# Fitting a minibinder to a pyridoxamine 5'-phosphate oxidase family protein

The surface this minibinder covers is a patchwork of loops, bordered by short stretches of strand and helix. It belongs to a bacterial protein of the pyridoxamine 5'-phosphate oxidase family, and it offers exposed backbone, several charges and a tryptophan beside a proline.

Target sequence: MSDTTLSRAGLLTFLREHRYGALGTRADDGSPQVALMGLAVTDDFEFVFDTLATTRKVANLRRDARCALTFGSTGGADHRTLQVEGLADELHGAELERLKQSYFAAFPQGRERASWPGLTYWRVRPHWARFSDFGATPPLVLTHDATALANLR

Starting binder, 91 residues: GEEARRARRAAARRLIDYIKAHPEKFTLQEIGYIMGDDNYVAPDDQPIVVSELLDHPKFGDLAAEQAAKKAENPALSEERREAYRRVARKR

Folding the sequences together gives this model.
Amino acid sequence: MSDTTLSRAGLLTFLREHRYGALGTRADDGSPQVALMGLAVTDDFEFVFDTLATTRKVANLRRDARCALTFGSTGGADHRTLQVEGLADELHGAELERLKQSYFAAFPQGRERASWPGLTYWRVRPHWARFSDFGATPPLVLTHDATALANLR
Amino acid sequence: GEEARRARRAAARRLIDYIKAHPEKFTLQEIGYIMGDDNYVAPDDQPIVVSELLDHPKFGDLAAEQAAKKAENPALSEERREAYRRVARKR
């Protein structure tokens, strides 16, 4: 875990331990909508999830790729959170096959859903992220753009 | 918009057809989510799923239970409760 304030490995460990995040999308009228999602993450901070075409979030993301994610600890002594803003893209072809395997590694039950008609797979690529640890003294707040995430140790 | 709503409804009908063709591939818990979890089916389309499964030999009792409970659920809008009352009356 770490005495490090934020390393690539530390952030990935946090995300893999806290695999359920809230996904924010924008409805047709601009209203925010939020759904709890299981998200796999690649070493390059590609966030991957599945969802059915029958949902509002698929309609939202097909119209407006802008989205946000937040991940948090359950409380107690762990006060870490991550906020992410990024763009979602629906996966097809070779990218789908590659990232689908990353998703199944994190969520094996997703393999059984793969045959459901209308199941879609998505990637969020961050352009902004903010890590917070309010258990630290002083509180740690670190903001990253896409370049900073790509270069994160 | 209206195009997105039509697309979601069409997807819901395809999912219903698949459930009816392959009921052995679904647990009761999964069908419960498909009938009533906004993360599976948009709220406006959930009554259609419930209605279409009312006569299903495996899922019909669950569908009827869902319709009856939601028809009386004060957390739903009156429009939504009325939709489920109409579904419940079909049985």
């Amino acid at each position: 875990m770490s005495d490090t304030t934020l390393s690539r490995a530390g952030l990935l460990t946090f995300l893999r331990e806290h695999r359920y995040g809230a996904l924010g999308t924008r409805a047709d009228d601009g209203s925010p909508q939020v759904a709890l999602m299981g998200l796999a993450v690649t070493d390059d901070f590609e966030f991957v999830f599945d969802t059915l075409a029958t949902t509002r979030k698929v309609a939202n993301l097909r119209r407006d790729a802008r989205c946000a994610l937040t991940f948090g600890s359950t409380g107690g002594a762990d006060h870490r959170t991550l906020q992410v803003e990024g763009l979602a893209d629906e996966l097809h072809g070779a990218e789908l096959e590659r990232l689908k395997q990353s998703y199944f590694a994190a969520f094996p039950q997703g393999r059984e859903r793969a045959s459901w008609p209308g199941l879609t797979y998505w990637r969020v690529r961050p352009h902004w992220a903010r890590f917070s640890d309010f258990g630290a003294t002083p509180p740690l707040v670190l903001t990253h753009d896409a370049t900073a995430l790509a270069n994160l140790r | 918009g209206e195009e997105a709503r039509r697309a979601r409804r069409a997807a819901a009908r395809r999912l219903i057809d698949y459930i009816k063709a392959h009921p052995e591939k679904f647990t009761l818990q999964e069908i419960g989510y498909i009938m009533g979890d906004d993360n599976y089916v948009a709220p406006d389309d959930q009554p259609i799923v419930v209605s279409e499964l009312l006569d299903h030999p495996k899922f019909g009792d669950l569908a009827a239970e869902q319709a009856a409970k939601k028809a009386e659920n004060p957390a739903l809008s009156e429009e939504r409760r009325e939709a489920y009352r109409r579904v419940a009356r079909k049985r």

The binder's first helix runs past target Ala53, Thr54 and Thr55 to Pro117. Its second helix meets target Trp116, and the loop that follows reaches target Leu36, Leu52 and Thr54.

All structures here are computer models of the two proteins together, and every outcome is a prediction drawn from them, not a measurement. Each trial makes substitutions in the template, the best design up to that point, and is judged against it.

## The loop and helix around target Thr54

Q: Binder Asn39, in the loop, hydrogen-bonds to the backbone of target Leu36. What does N39D do?

A: Predicted affinity decreases sharply. Asp39 makes a backbone hydrogen bond with target Lys57 instead, and the first helix loses contacts with target Thr54 and Thr55. Aspartate lacks asparagine's side-chain hydrogen-bond donor, which may be what secures the loop.

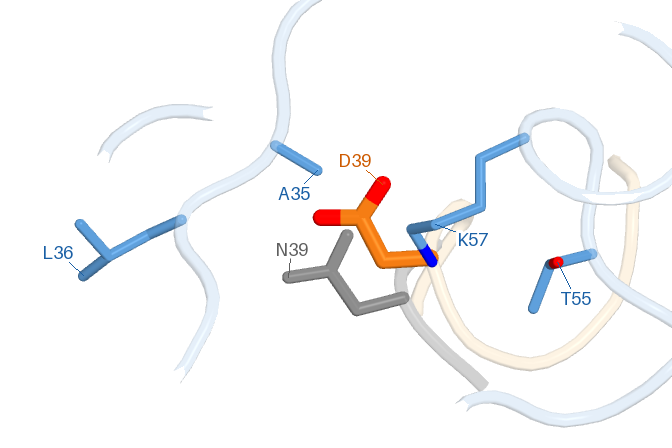
N39D near target Leu36 and Lys57, with the old side chain in gray, the new one in orange and target residues in blue. Here and below, any dashes link polar atoms that lie close in one sampled model; the text counts only contacts that most of the models share.

Q: Binder Ala11, on the first helix, rests against target Ala53 and Thr54. How does A11H fare?

A: It is expected to be a much weaker binder, and the model cannot place it reliably. Alanine allows a close approach to this target loop, so a histidine ring probably does not fit.

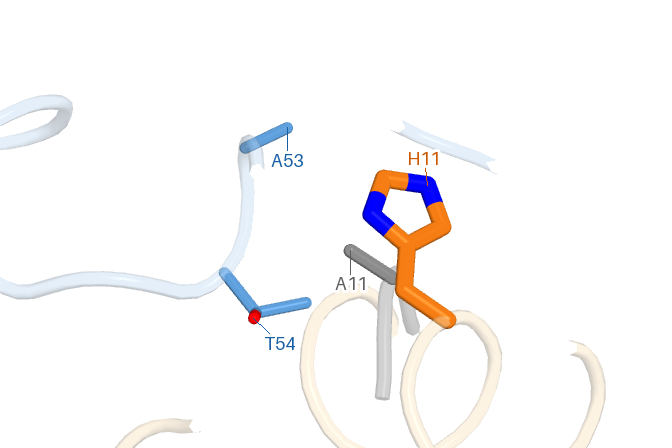
A11H beside target Ala53 and Thr54.

Q: What about A11F+R14E, which changes the same alanine along with binder Arg14, a residue that only grazes target Pro117?

A: The pair is predicted to be very harmful, leaving the binding position uncertain. Crowding at position 11 would agree with the histidine result, although the charge reversal could also contribute.

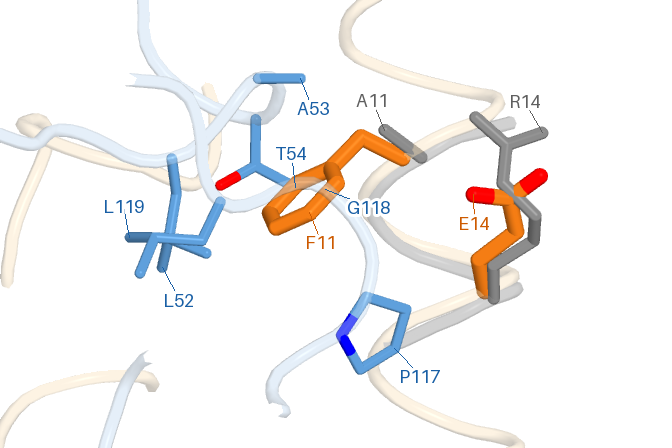
A11F+R14E laid onto the template's pose, near target Ala53, Thr54 and Pro117.

Q: Can N39I stand in for the asparagine that bonds to target Leu36?

A: It is expected to reduce affinity greatly, and no dependable complex emerges. Isoleucine's branched hydrocarbon side chain cannot hydrogen-bond, so it plausibly leaves the target backbone without a partner.

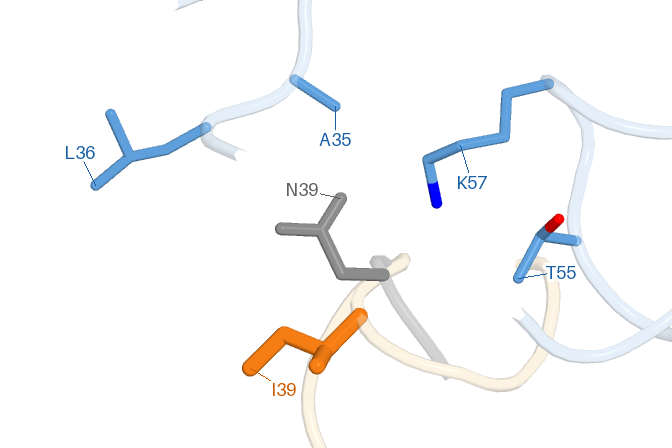
N39I with target Ala35, Leu36, Thr55 and Lys57.

Q: N39Q+A42E lengthens that asparagine and replaces binder Ala42, whose backbone hydrogen-bonds to the backbone of target Thr54. What follows?

A: Predicted affinity decreases steeply, with no trustworthy placement. Glutamine keeps the amide but may hold it too far out, while glutamate may disturb the backbone pairing. Their effects cannot be separated here.

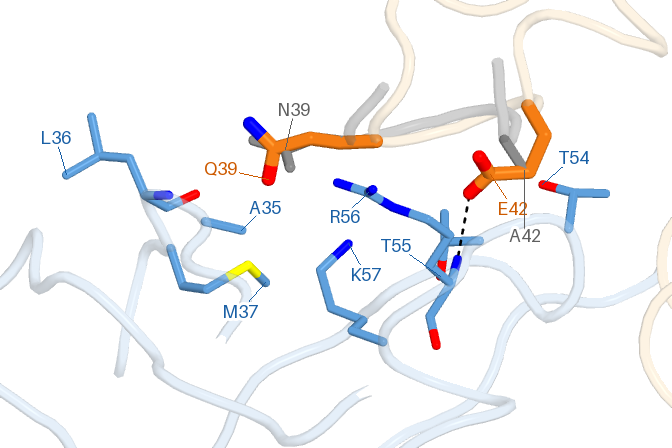
N39Q+A42E near target Leu36, Thr54, Arg56 and Lys57.

Q: Ala42 bonds to target Thr54 through its backbone, so what happens with A42L alone?

A: The variant is expected to be a far weaker binder, and its docking is unresolved. Leucine has the same backbone groups, but its bulk may keep the two chains from getting close enough to pair.

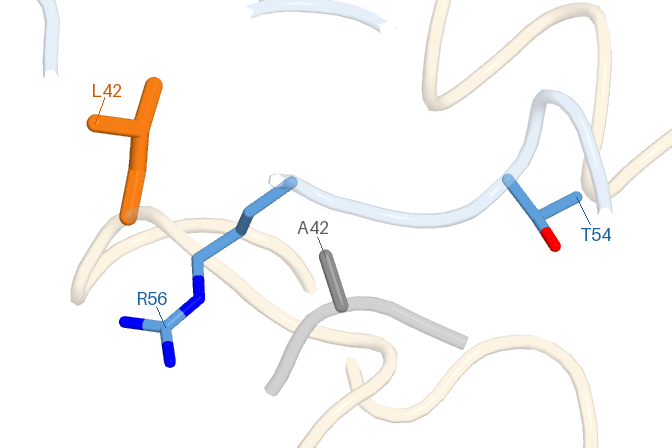
A42L laid onto the template's pose, beside target Thr54 and Arg56.

## The target's Trp116 patch and the length of the first helix

Q: Binder Glu30, on the second helix, lies against target Trp116 and close to target Glu112. What is the effect of E30Q?

A: It is expected to enhance affinity, and it enters the template. Gln30 still touches Trp116. Swapping a carboxylate for an amide of similar size likely relieves repulsion from Glu112 while preserving the fit.

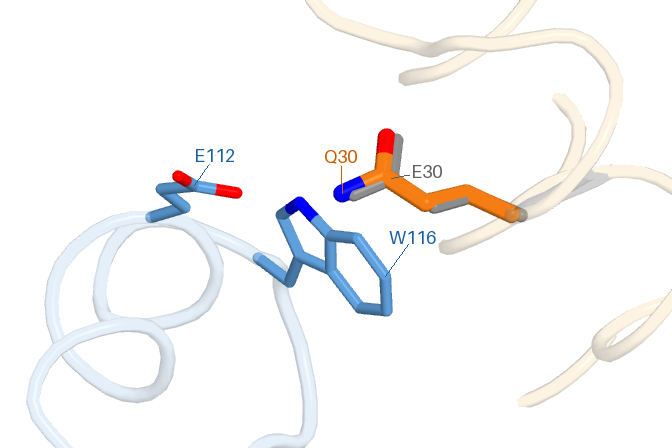
E30Q next to target Glu112 and Trp116.

Q: Binder Arg8 leans on target Thr54 and Thr55, and binder Phe26 on target Trp116. How does R8K+F26L compare?

A: It is predicted to be very harmful, and the model finds no convincing arrangement. Lysine keeps the charge but loses the flat guanidinium group, and leucine stays hydrophobic but loses the ring. Either change of shape could be responsible.

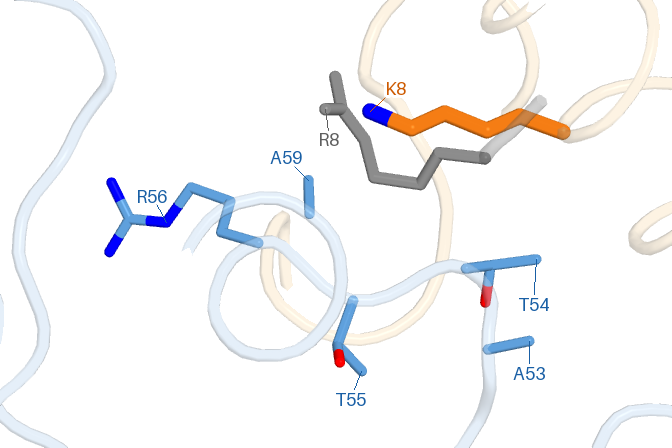
R8K near target Thr54, Thr55 and Arg56.

Q: R14L+L15M alters two binder neighbors, Arg14 at the fringe of target Pro117 and Leu15 firmly against it. What results?

A: Predicted affinity decreases by a wide margin, and the pose is in doubt. Flexible methionine may cover the proline less well, or Arg14 may matter more than its light contact suggests.

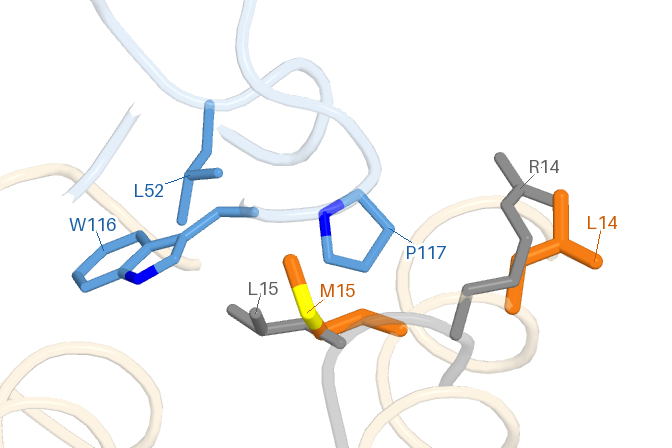
R14L+L15M near target Leu52, Trp116 and Pro117.

Q: Binder Gly1 makes a backbone hydrogen bond to target Asp28. What if it changes along with Arg14, at the edge of Pro117, in G1H+R14M?

A: A much weaker binder is expected, again without a reliable placement. Every variant lacking Arg14 has fared badly, but each carries a second substitution, so the arginine remains only a suspect.

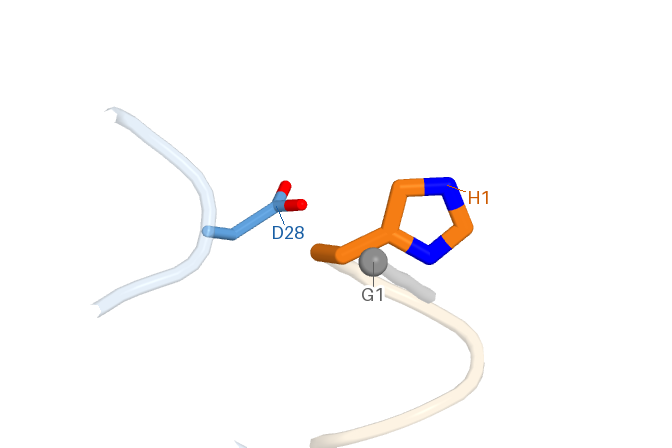
G1H beside target Asp28.

Q: Binder Gln29, on the second helix, has no lasting contact with the target. Does Q29K matter?

A: It is predicted to be harmless but no improvement, so the template keeps Gln29. Lys29 also stays clear of the target, presumably leaving its charge with little to act on.

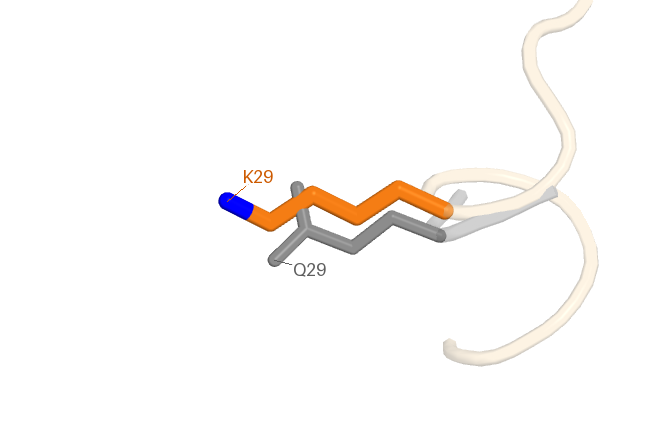
Q29K, with no target residue close enough to be drawn.

Q: Binder Tyr18, on the first helix, hydrogen-bonds to target Ser115 and covers target Trp116 and Pro117. What does Y18F change?

A: Predicted affinity stays about level, and the template is unchanged. Phe18 loses the hydrogen bond but keeps both ring contacts. The aromatic ring appears to do the useful work, perhaps because water can satisfy the serine just as well.

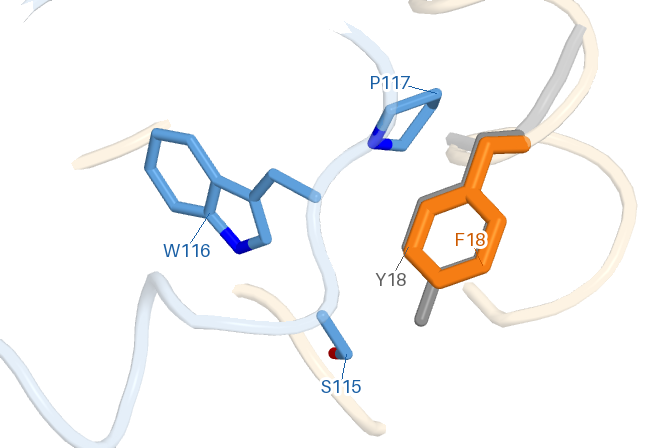
Y18F against target Ser115, Trp116 and Pro117.

Q: Y18F+I34M repeats that substitution and replaces binder Ile34, which meets target Trp116 from the second helix. How does the combination do?

A: Predicted affinity increases, and both substitutions join the template. Phe18 touches Trp116 and Pro117, Met34 touches Trp116, and binder Ala11 loses its contact with target Thr54. Since Y18F alone is neutral, methionine probably supplies the gain. Its unbranched, sulfur-containing side chain may mold better to the tryptophan ring.

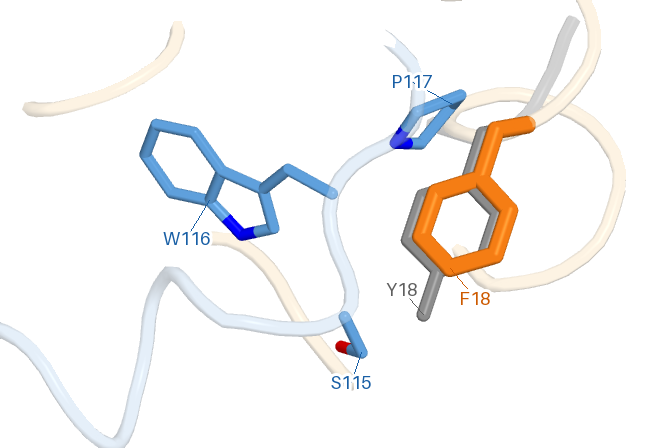
Y18F, from the Y18F+I34M pair, with target Ser115, Trp116 and Pro117.

## The binder's N-terminus, later helices and loop

Q: Binder Glu65, on the fourth helix, makes no consistent target contact. What comes of E65A?

A: Expected affinity is essentially unchanged, and the substitution is not kept. Ala65 does not engage the target either, which likely explains why the lost charge counts for so little.

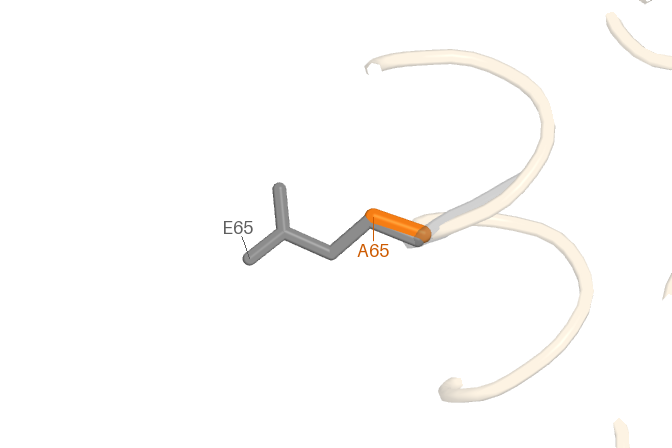
E65A, with no target residue near enough to show.

Q: G1S+Y33M changes the glycine bonded to target Asp28 and binder Tyr33, a second-helix residue with no regular target partner. What is the result?

A: The pair is predicted to be harmless, with no gain to carry forward. Ser1 keeps the backbone hydrogen bond, which needs no particular side chain, and Met33 remains out of contact.

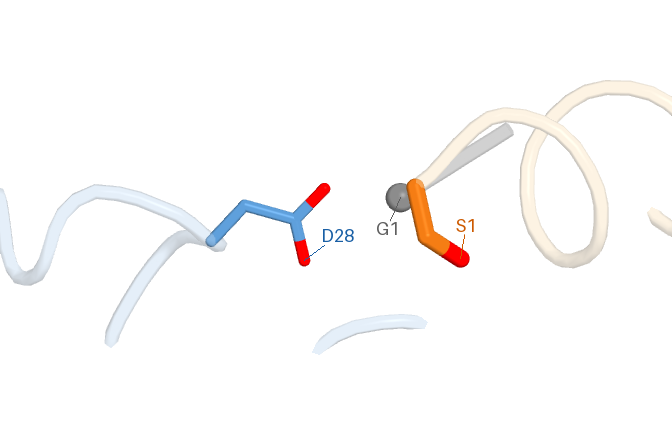
G1S beside target Asp28.

Q: How does G1S+Q30D fare, changing that same glycine and the binder glutamine lying on target Trp116?

A: It is expected to reduce affinity. Ser1 still bonds to Asp28, and Asp30 still touches Trp116. Because serine is tolerated in the previous trial, aspartate is the likelier cause: it is shorter, and it returns negative charge to the neighborhood of target Glu112.

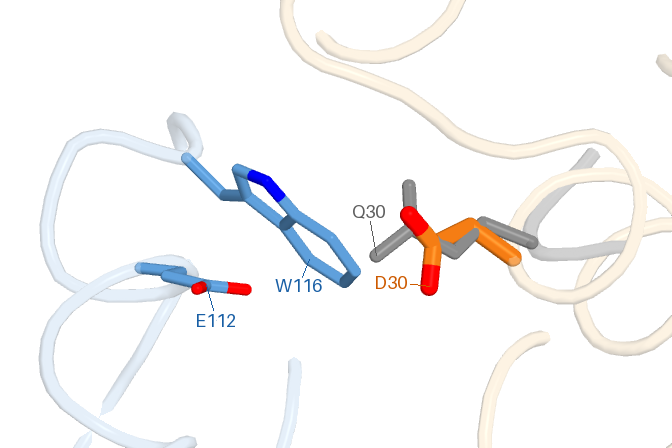
Q30D near target Glu112 and Trp116.

Q: In the current template, binder Arg5 forms a salt bridge with target Asp28, and Met34 sits against target Trp116. What does R5H+M34L do?

A: Predicted affinity decreases greatly. His5 has no stable target contact, and Leu34 only brushes target Leu52 and Trp116, although binder Asn39 gains a backbone hydrogen bond with target Lys57. Both the lost salt bridge and the looser packing could contribute.

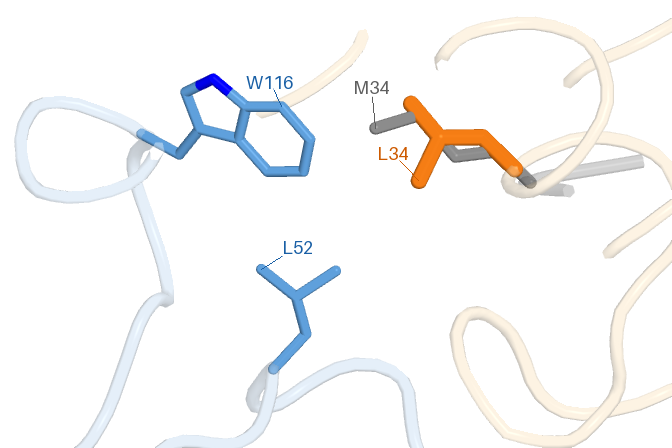
M34L with target Leu52 and Trp116.

Q: G1Y+N39Y puts tyrosines in place of the binder residues that hydrogen-bond to target Asp28 and Leu36. What happens?

A: This is expected to be a far weaker binder. Both hydrogen bonds disappear: Tyr1 merely rests on Asp28, and Tyr39 skims target Thr55 and Lys57. The result fits the other losses at position 39, though Tyr1 may share the blame.

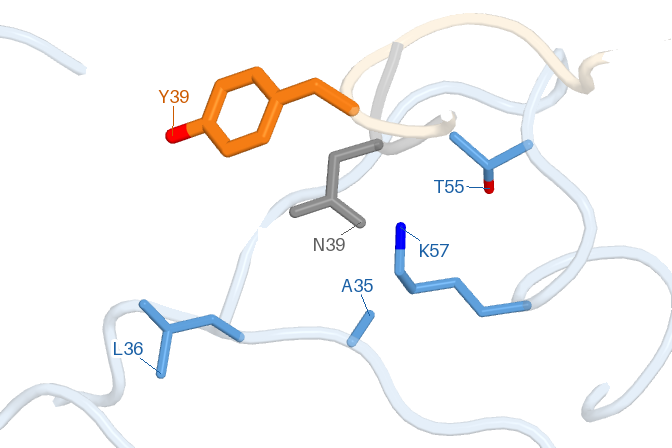
N39Y near target Leu36, Thr55 and Lys57.

## The resulting complex

The best design carries E30Q+Y18F+I34M. It is expected to be a much stronger binder than the starting design, and its interface is modeled with confidence.

Final binder: GEEARRARRAAARRLIDFIKAHPEKFTLQQIGYMMGDDNYVAPDDQPIVVSELLDHPKFGDLAAEQAAKKAENPALSEERREAYRRVARKR

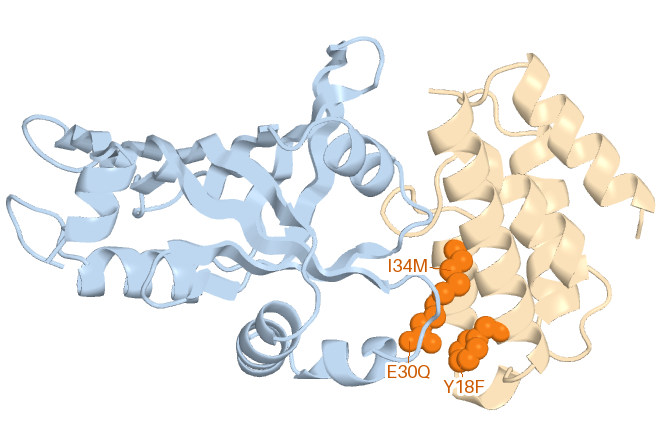
The whole final complex, with the target in pale blue, the binder in pale orange and the side chains that differ from the start as orange spheres.

## What this target wants from a binder

The predictions favor a largely hydrophobic collar around target Trp116 and Pro117, built from binder Leu15, Phe18, Phe26, Met34 and Tyr40. Position 18 accepts either phenylalanine or tyrosine, and methionine appears to suit position 34 best of the residues tried. At position 30, near target Glu112, neutral glutamine is preferred to either acid.

Along target Ala53 and Thr54, the models favor a close fit, with small alanines at binder positions 11 and 42 and backbone hydrogen bonds from Tyr40 and Ala42 to Thr54. They also favor Asn39 for its bond to target Leu36, since every variant that replaces it loses much predicted affinity.

At the edges, binder Arg5 pairs with target Asp28, and Arg8 lies along target Thr54 and Thr55. Binder Asp38 forms a salt bridge with target Arg56, which binder Pro43 also touches, though neither is varied. Arg5, Arg8, Arg14, Leu15 and Phe26 look worth keeping, but they are only changed in pairs. Position 1 tolerates glycine or serine, and positions 29, 33 and 65 seem permissive.

The predictions argue most clearly against bulk at positions 11 and 42, negative charge at position 30, and the loss of asparagine at position 39.